# A minibinder at the surface of a ferric uptake regulator

The target, a Fur family ferric uptake regulator from Actinomycetes: MIEQPSTPAAPASSASSRSTPAPVRQRSTPQKAAVNRVLDELPDFVSAQDLFQLLRERGEKVSLATVYRTLQQQVEDGTVDMLTPDDGEARYRRCAVEEHHHHLVCRRCGSTVEILAPTVESWAAQTAAEHGYTSVEHTVEIYGLCPACSAESAASPDSAASDHA

The starting minibinder, of 67 residues: SKYYGSPAMQRKLPIAREVFKEEGLSQKNFEHFKRAAKIDGKFAHKMLAQKTKEEIRQFILDFFKND

Predicted structure:
């Protein structure tokens, strides 16, 4: 079987060459892949700055702008969740499910569980309709102590509650 | 973020816009930069810490480094 001979031309850049320029300029597909690869390995919410630092530690040449752009695009696409604590740093996590979901978050260690709550969805929709609202959106996050942190508190009951979001 | 709406940010965003034009960075890049400051308080706070136009320039160039 003879393979096709043609290759697509790279988009133009200021450096006129026969091939795609250096991998880290405005050609963001390899950079987006690096961001996604690291993000997909992380089980809990991470800030854009921490994600950027992890990328640097792995030797990835990715701009902070690309990290923010990639995360923001995927929040808009619904494949990344974003939490913004009061006046704090925005944090991001890859969605495990495509369905509308919420999060159970340990306020001490940040351990996160995705939850589906169809009865909450029905209640929210019905309540809004009873008051004549349309185009309804809602958010629900549940904060508490995960089993590990709960066990630690029980073993040392003098611990104060954490302010983790 | 609360920093994005502050009077200090209102004074610095026009300076940042001048830097974007001088460095040949697009309006789309400027909107992306502003969005990062709007949603991320730590990022916005770091921008506010830049005292001179040249510091703001370097902060912007660092944001896009390796882009």
């Amino acid at each position: 079987m003879i393979e096709q001979p043609s290759t697509p031309a790279a988009p133009a850049s200021s450096a006129s060459s026969r091939s795609t320029p250096a991998p880290v300029r405005q050609r963001s597909t390899p950079q987006k892949a690096a961001v996604n690869r690291v993000l997909d390995e992380l089980p809990d919410f991470v800030s854009a700055q921490d994600l950027f630092q992890l990328l640097r530690e792995r030797g990835e040449k990715v701009s902070l702008a690309t990290v923010y752009r990639t995360l923001q695009q995927q929040v808009e696409d619904g494949t990344v969740d974003m939490l913004t604590p009061d006046d704090g740093e925005a944090r991001y996590r890859r969605c495990a499910v495509e369905e509308h979901h919420h999060h159970l978050v340990c306020r001490r260690c940040g351990s996160t569980v995705e939850i589906l709550a169809p009865t909450v969805e029905s209640w929210a929709a019905q309540t809004a309709a009873e008051h004549g609202y349309t185009s309804v959106e809602h958010t629900v996050e549940i904060y508490g102590l995960c089993p590990a942190c709960s066990a630690e508190s029980a073993a040392s009951p003098d611990s104060a509650a954490s302010d983790h979001a | 973020s609360k920093y994005y709406g502050s009077p200090a940010m209102q004074r610095k965003l026009p300076i940042a816009r001048e830097v974007f034009k001088e460095e040949g960075l697009s309006q789309k890049n400027f909107e992306h930069f502003k969005r990062a400051a709007k949603i991320d308080g730590k990022f916005a706070h770091k921008m506010l810490a830049q005292k001179t136009k040249e510091e703001i320039r370097q902060f912007i160039l660092d944001f896009f480094k390796n882009d």

The site centred on a target helix bearing Leu64, Ala65, Tyr68, Arg69 and Gln72, flanked by loops containing Lys61 to Ser63 and Gly88 to Ala90. The binder faced it mainly with its second, third and fourth helices and their adjoining loops. All structures and effects described here came from comparing computed models, and none was measured. Each variant carried one binder mutation and was judged against the parent sequence, meaning the best design up to that point.

## The face opposite target Tyr68 and Gln72

The mutation p.Ile39Val shortened a side chain of the second helix that lay against target Gln72. The predicted interaction suffered greatly. No reliable bound arrangement emerged, which suggested that the extra carbon of isoleucine helped to fill the interface.

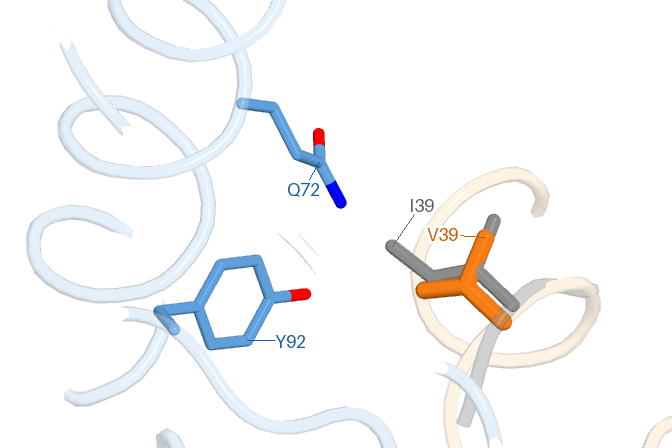
The p.Ile39Val mutation overlaid on the parent pose, with the old side chain gray, the new one orange, and target Gln72 and Tyr92 blue. In every panel, a dashed line is a polar contact in that particular model; the text counts only contacts that most of the models share.

One turn earlier, p.Ala36Thr enlarged a residue resting on target Tyr68. The computed verdict was much weaker binding. The variant could not be placed with confidence, perhaps because a branched side chain crowded the aromatic ring.

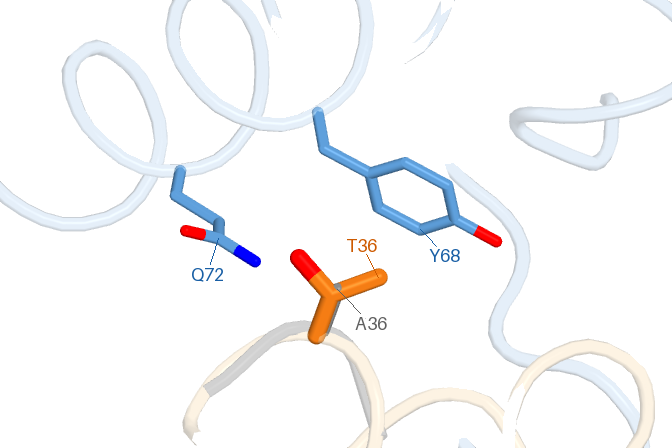
The p.Ala36Thr mutation on the parent pose, beside target Tyr68 and Gln72.

## The loops and the first helix

In the binder's tail, p.Asn66Phe replaced a residue that touched target Lys61 and Val62 and made a backbone hydrogen bond with target Gln31. As modelled, the variant underperformed the parent sequence. Its placement was uncertain, and a large nonpolar ring may have been ill suited to this partly polar edge.

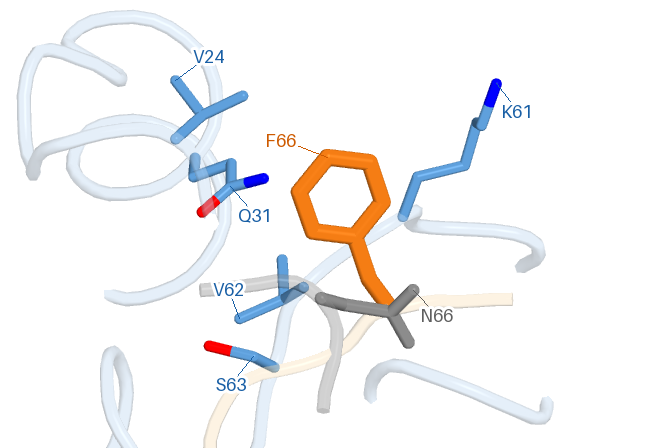
The p.Asn66Phe mutation with target Gln31, Lys61, Val62 and Ser63.

In the loop after the second helix, p.Asp40Ile removed a carboxylate that hydrogen-bonded to target Tyr68 but also lay against the like-charged target Glu89. The variant was predicted to bind far more loosely. It had no dependable pose, so the hydrogen bond plausibly mattered more than any relief from repulsion.

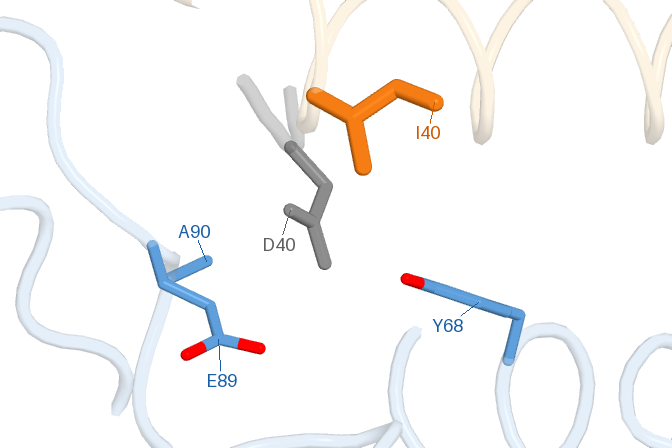
The p.Asp40Ile mutation on the parent pose, near target Tyr68, Glu89 and Ala90.

The mutation p.Pro7Glu introduced a charge into the first helix, where proline had made no persistent contact with the target. With this change, affinity was expected to fall sharply. The complex was no longer well defined, a result that the contacts did not explain.

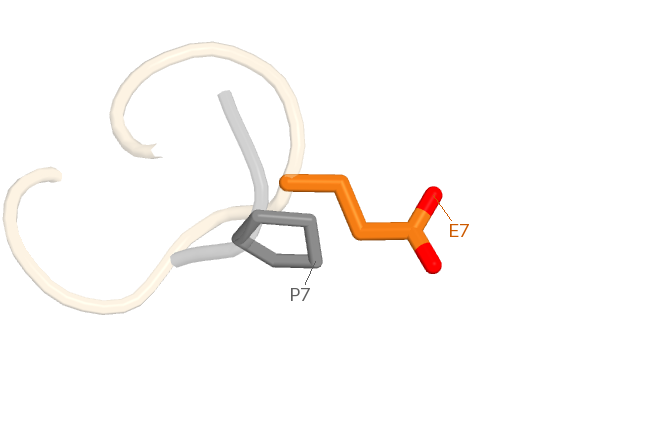
The p.Pro7Glu mutation, with no target residue near enough to be drawn.

## The middle of the second helix

The mutation p.His32Phe exchanged a ring that lay against target Ala65, Tyr68 and Arg69 and hydrogen-bonded to the target's Ala65 backbone and Gln72. The modelled interaction suffered severely, and no convincing complex formed. Phenylalanine preserved aromatic character but lacked ring nitrogens, pointing to a need for hydrogen bonding here.

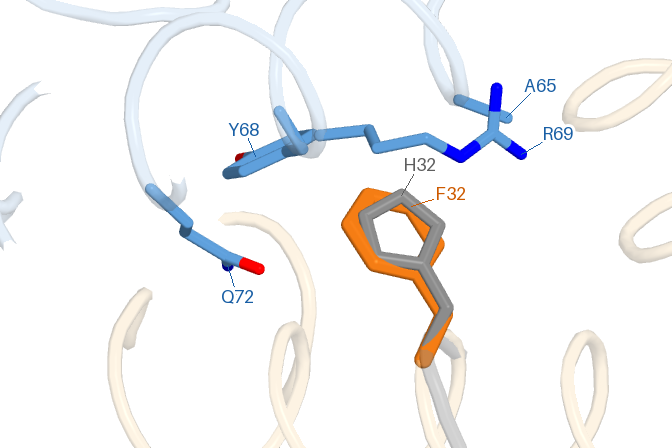
The p.His32Phe mutation on the parent pose, with target Ala65, Tyr68, Arg69 and Gln72.

The mutation p.Ala36Ser added a hydroxyl to the small side chain on target Tyr68. Predicted binding improved greatly, and this variant became the parent sequence. Binder Ser36 kept the tyrosine contact and hydrogen-bonded to target Gln72, while binder Ile39 gained a contact with target Met82. Serine apparently supplied a polar partner without the bulk of threonine's methyl group.

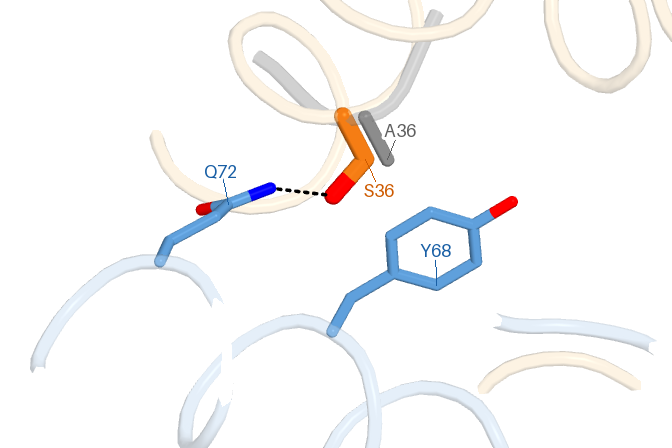
The p.Ala36Ser mutation beside target Tyr68 and Gln72.

Next, p.Ser36Val replaced that serine, the neighbour of target Tyr68 and partner of target Gln72, with a nonpolar residue. In the computed comparison, the binder fell far short of the parent sequence. Its position was unresolved; valine lacked the hydroxyl and, being branched like threonine, probably fitted poorly.

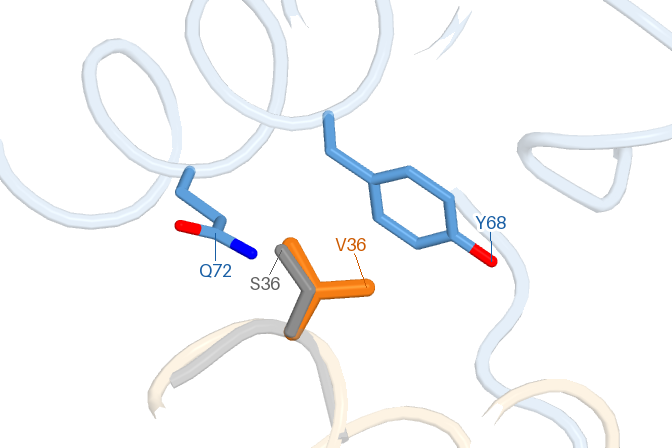
The p.Ser36Val mutation on the parent pose, facing target Tyr68 and Gln72.

## The polar rim

In the third helix, p.Lys46Gln altered a residue that only grazed target Gln49. The variant was predicted to bind more tightly and became the parent sequence, with Ser36 retained. Binder Gln46 hydrogen-bonded to target Gln49, although binder His32 lost its bond to target Gln72. An amide, able both to donate and to accept hydrogen bonds, may have matched the opposing glutamine better than an amine did.

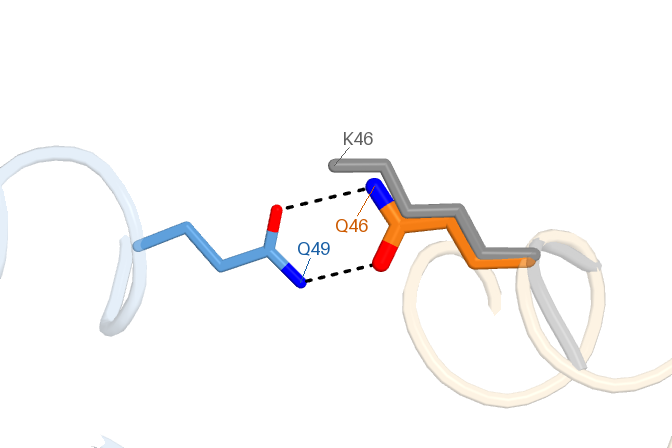
The p.Lys46Gln mutation opposite target Gln49.

The mutation p.Lys28Glu reversed a positive charge in the second helix that sat near the similarly charged target Arg25. Affinity was expected to hold about steady, and the parent sequence was kept. The glutamate found no lasting partner on the target, which probably explained why an apparently complementary charge brought no clear benefit.

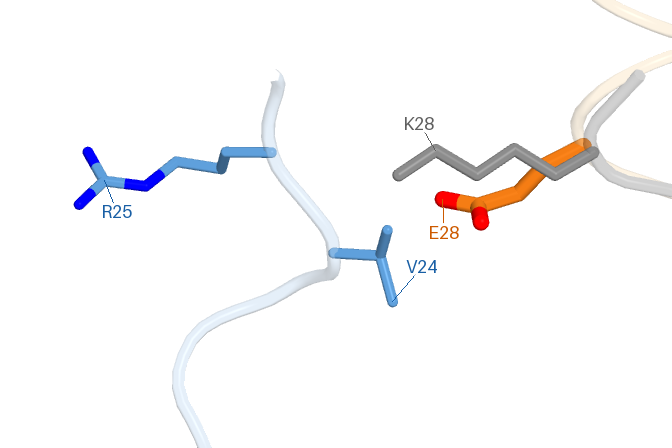
The p.Lys28Glu mutation near target Val24 and Arg25.

## Around the target's central helix

The mutation p.Asp40Ser shortened the loop residue that hydrogen-bonded to target Tyr68 and by now also touched target Ala90. The predicted interaction suffered heavily, with no trustworthy pose. Polarity alone seemed insufficient, since serine offered neither the reach nor the charge of aspartate.

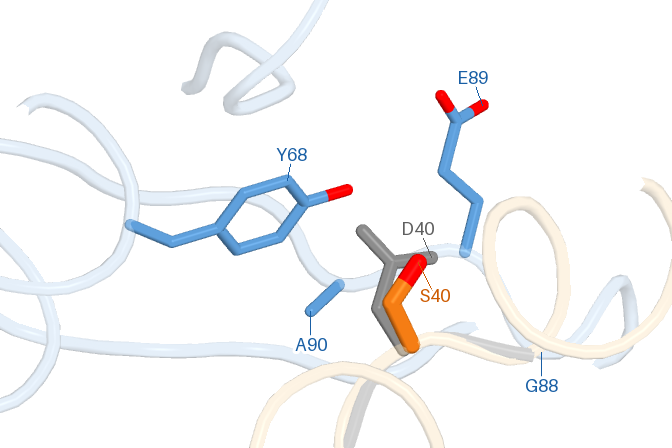
The p.Asp40Ser mutation on the parent pose, with target Tyr68, Gly88, Glu89 and Ala90.

In the fourth helix, p.Phe63Ile replaced a residue that nestled against target Leu64, Ala65 and Tyr68 and shared backbone hydrogen bonds with the first two. The computed verdict was greatly worsened binding. The complex was poorly defined, possibly because a smaller, branched side chain could not cover the patch and keep the backbones aligned.

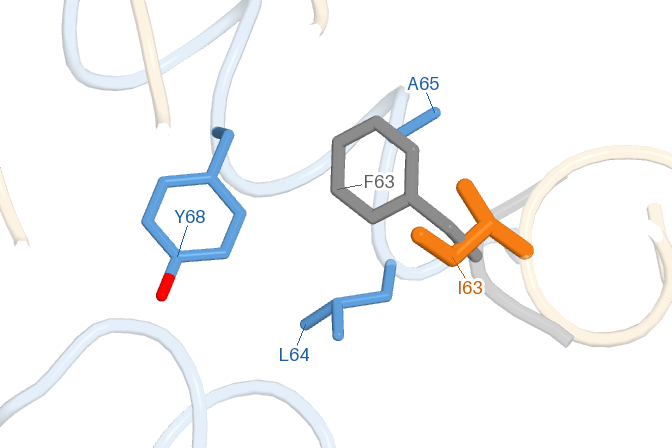
The p.Phe63Ile mutation on the parent pose, against target Leu64, Ala65 and Tyr68.

The mutation p.Arg35Leu removed the charge from a second-helix residue lying along target Gln72. The modelled binder underperformed the parent sequence. Leucine kept that contact, but binder Phe63 lost its backbone hydrogen bond with target Leu64, suggesting a small shift in how the binder was seated.

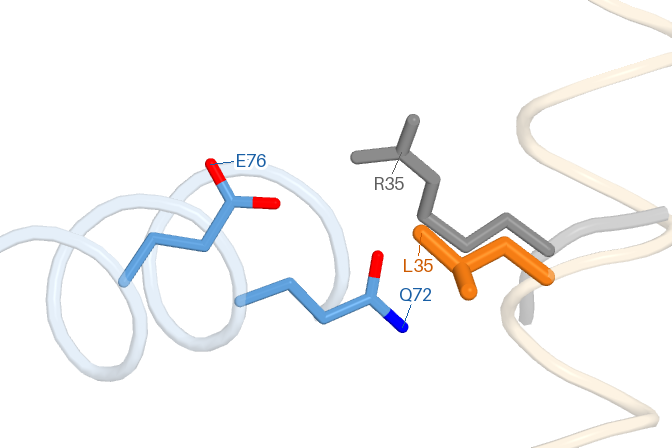
The p.Arg35Leu mutation near target Gln72 and Glu76.

The mutation p.Asp40Met put a flexible, nonpolar chain in place of the aspartate that bonded to target Tyr68 and touched target Ala90. Binding was predicted to be far looser, and no reliable arrangement was found. Together with isoleucine and serine, methionine implied a specific need for the carboxylate beside the tyrosine hydroxyl.

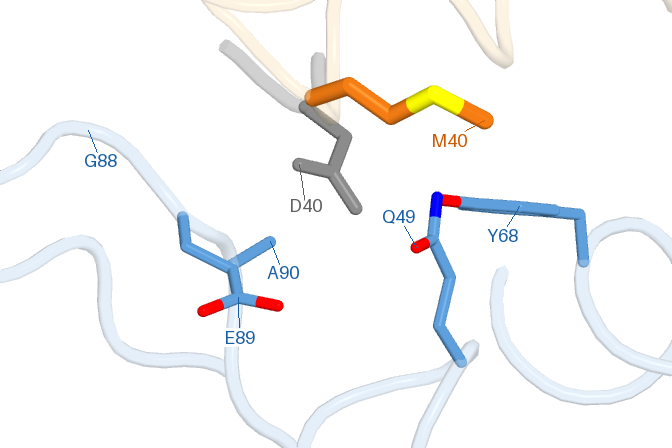
The p.Asp40Met mutation on the parent pose, among target Gln49, Tyr68, Glu89 and Ala90.

## From the rim to target Tyr68

The mutation p.Gln46Ser shortened the third-helix residue that hydrogen-bonded to target Gln49. With serine there, affinity was expected to drop steeply. The new side chain, probably too short, made no stable target contact. Binder Phe43 gained contacts with target Gln49 and Leu64, but binder Ile39 and Asp40 parted from target Met82 and Ala90, respectively, and binder Lys42 lost a salt bridge with target Glu89. The effect thus appeared to spread well beyond one hydrogen bond.

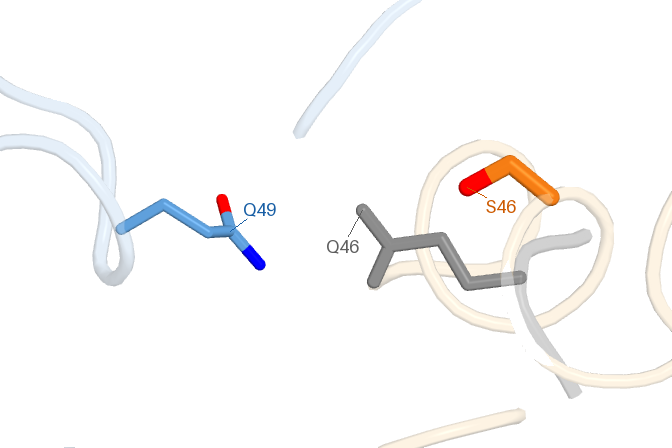
The p.Gln46Ser mutation opposite target Gln49.

The mutation p.Ser36His placed a polar ring where serine had met target Tyr68 and bonded to target Gln72. The computed interaction suffered greatly, and the binder's placement became uncertain. Histidine was capable of hydrogen bonding, so its size was the likelier obstacle.

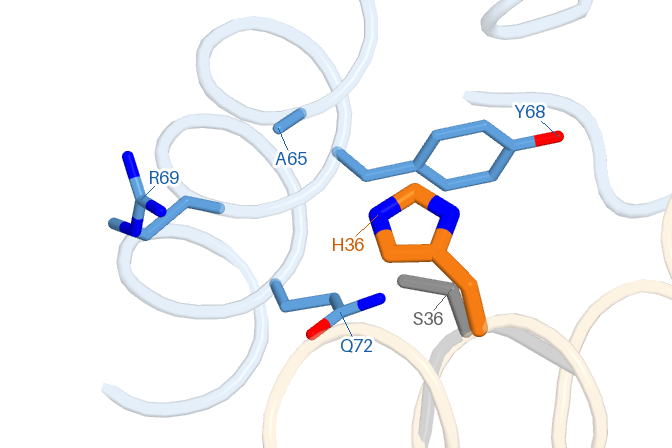
The p.Ser36His mutation on the parent pose, with target Ala65, Tyr68, Arg69 and Gln72.

In the third helix, p.Lys42Leu neutralised the residue that lay against target Glu89 and formed a salt bridge with it. Predicted binding worsened drastically, leaving no well-defined complex. Leucine could mimic some of lysine's hydrocarbon surface, but the acidic partner seemed to call for a positive charge.

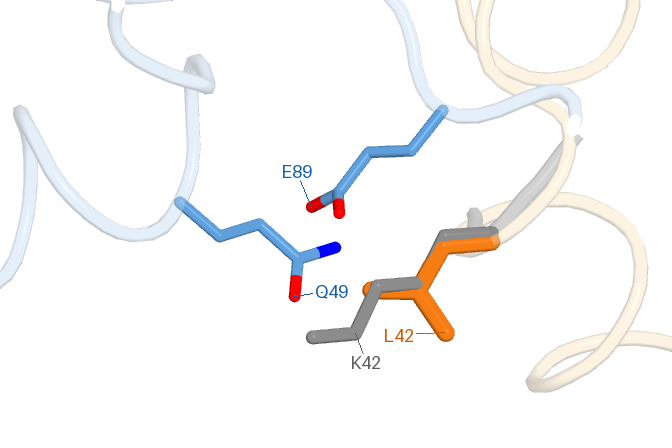
The p.Lys42Leu mutation on the parent pose, near target Gln49 and Glu89.

The mutation p.Phe63Trp enlarged the fourth-helix ring seated against target Leu64, Ala65 and Tyr68. As modelled, the binder performed far below the parent sequence and could not be positioned reliably. With isoleucine also disfavored, this patch appeared to select for the shape of phenylalanine over general hydrophobicity or aromaticity.

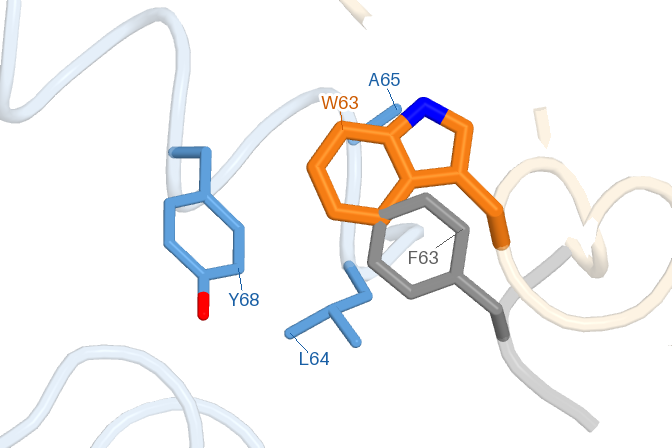
The p.Phe63Trp mutation beside target Leu64, Ala65 and Tyr68.

## The interface as a whole

The best design combined p.Ala36Ser and p.Lys46Gln. Its interface was confidently modelled, and its predicted binding was far better than that of the starting design.

Its sequence: SKYYGSPAMQRKLPIAREVFKEEGLSQKNFEHFKRSAKIDGKFAHQMLAQKTKEEIRQFILDFFKND

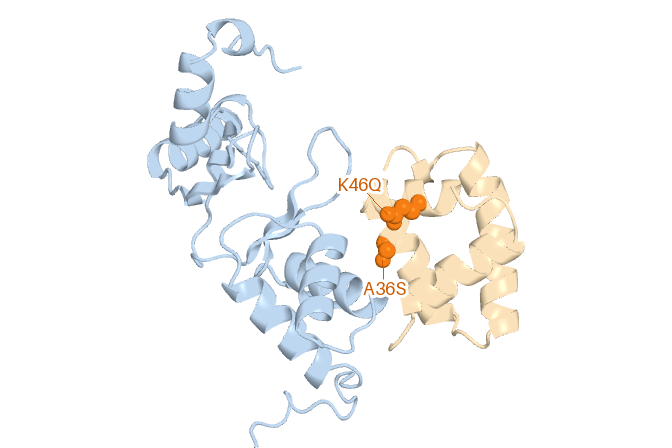
The final complex, with the target pale blue, the binder pale orange, and side chains that differ from the start as orange spheres.

The predictions favored a binder that closely surrounded target Tyr68, with phenylalanine at position 63, a hydrogen-bonding histidine at 32, aspartate at 40 and a small, unbranched serine at 36 that also reached target Gln72. Binder Ile39 and Arg35 were preferred to shorter replacements along that glutamine. At the rim, the models favored glutamine at 46 for target Gln49, lysine at 42 for target Glu89, and asparagine over phenylalanine at 66. Binder Asp67 added a salt bridge with target Arg69, although its contribution went untested.

The predictions disfavored branching or bulk at binder position 36, a smaller or larger side chain at 63, and removal of the polar partners at 32, 40, 42 and 46. Charge reversal at 28 made little difference, whereas glutamate at 7 was strongly disfavored despite lying away from the target.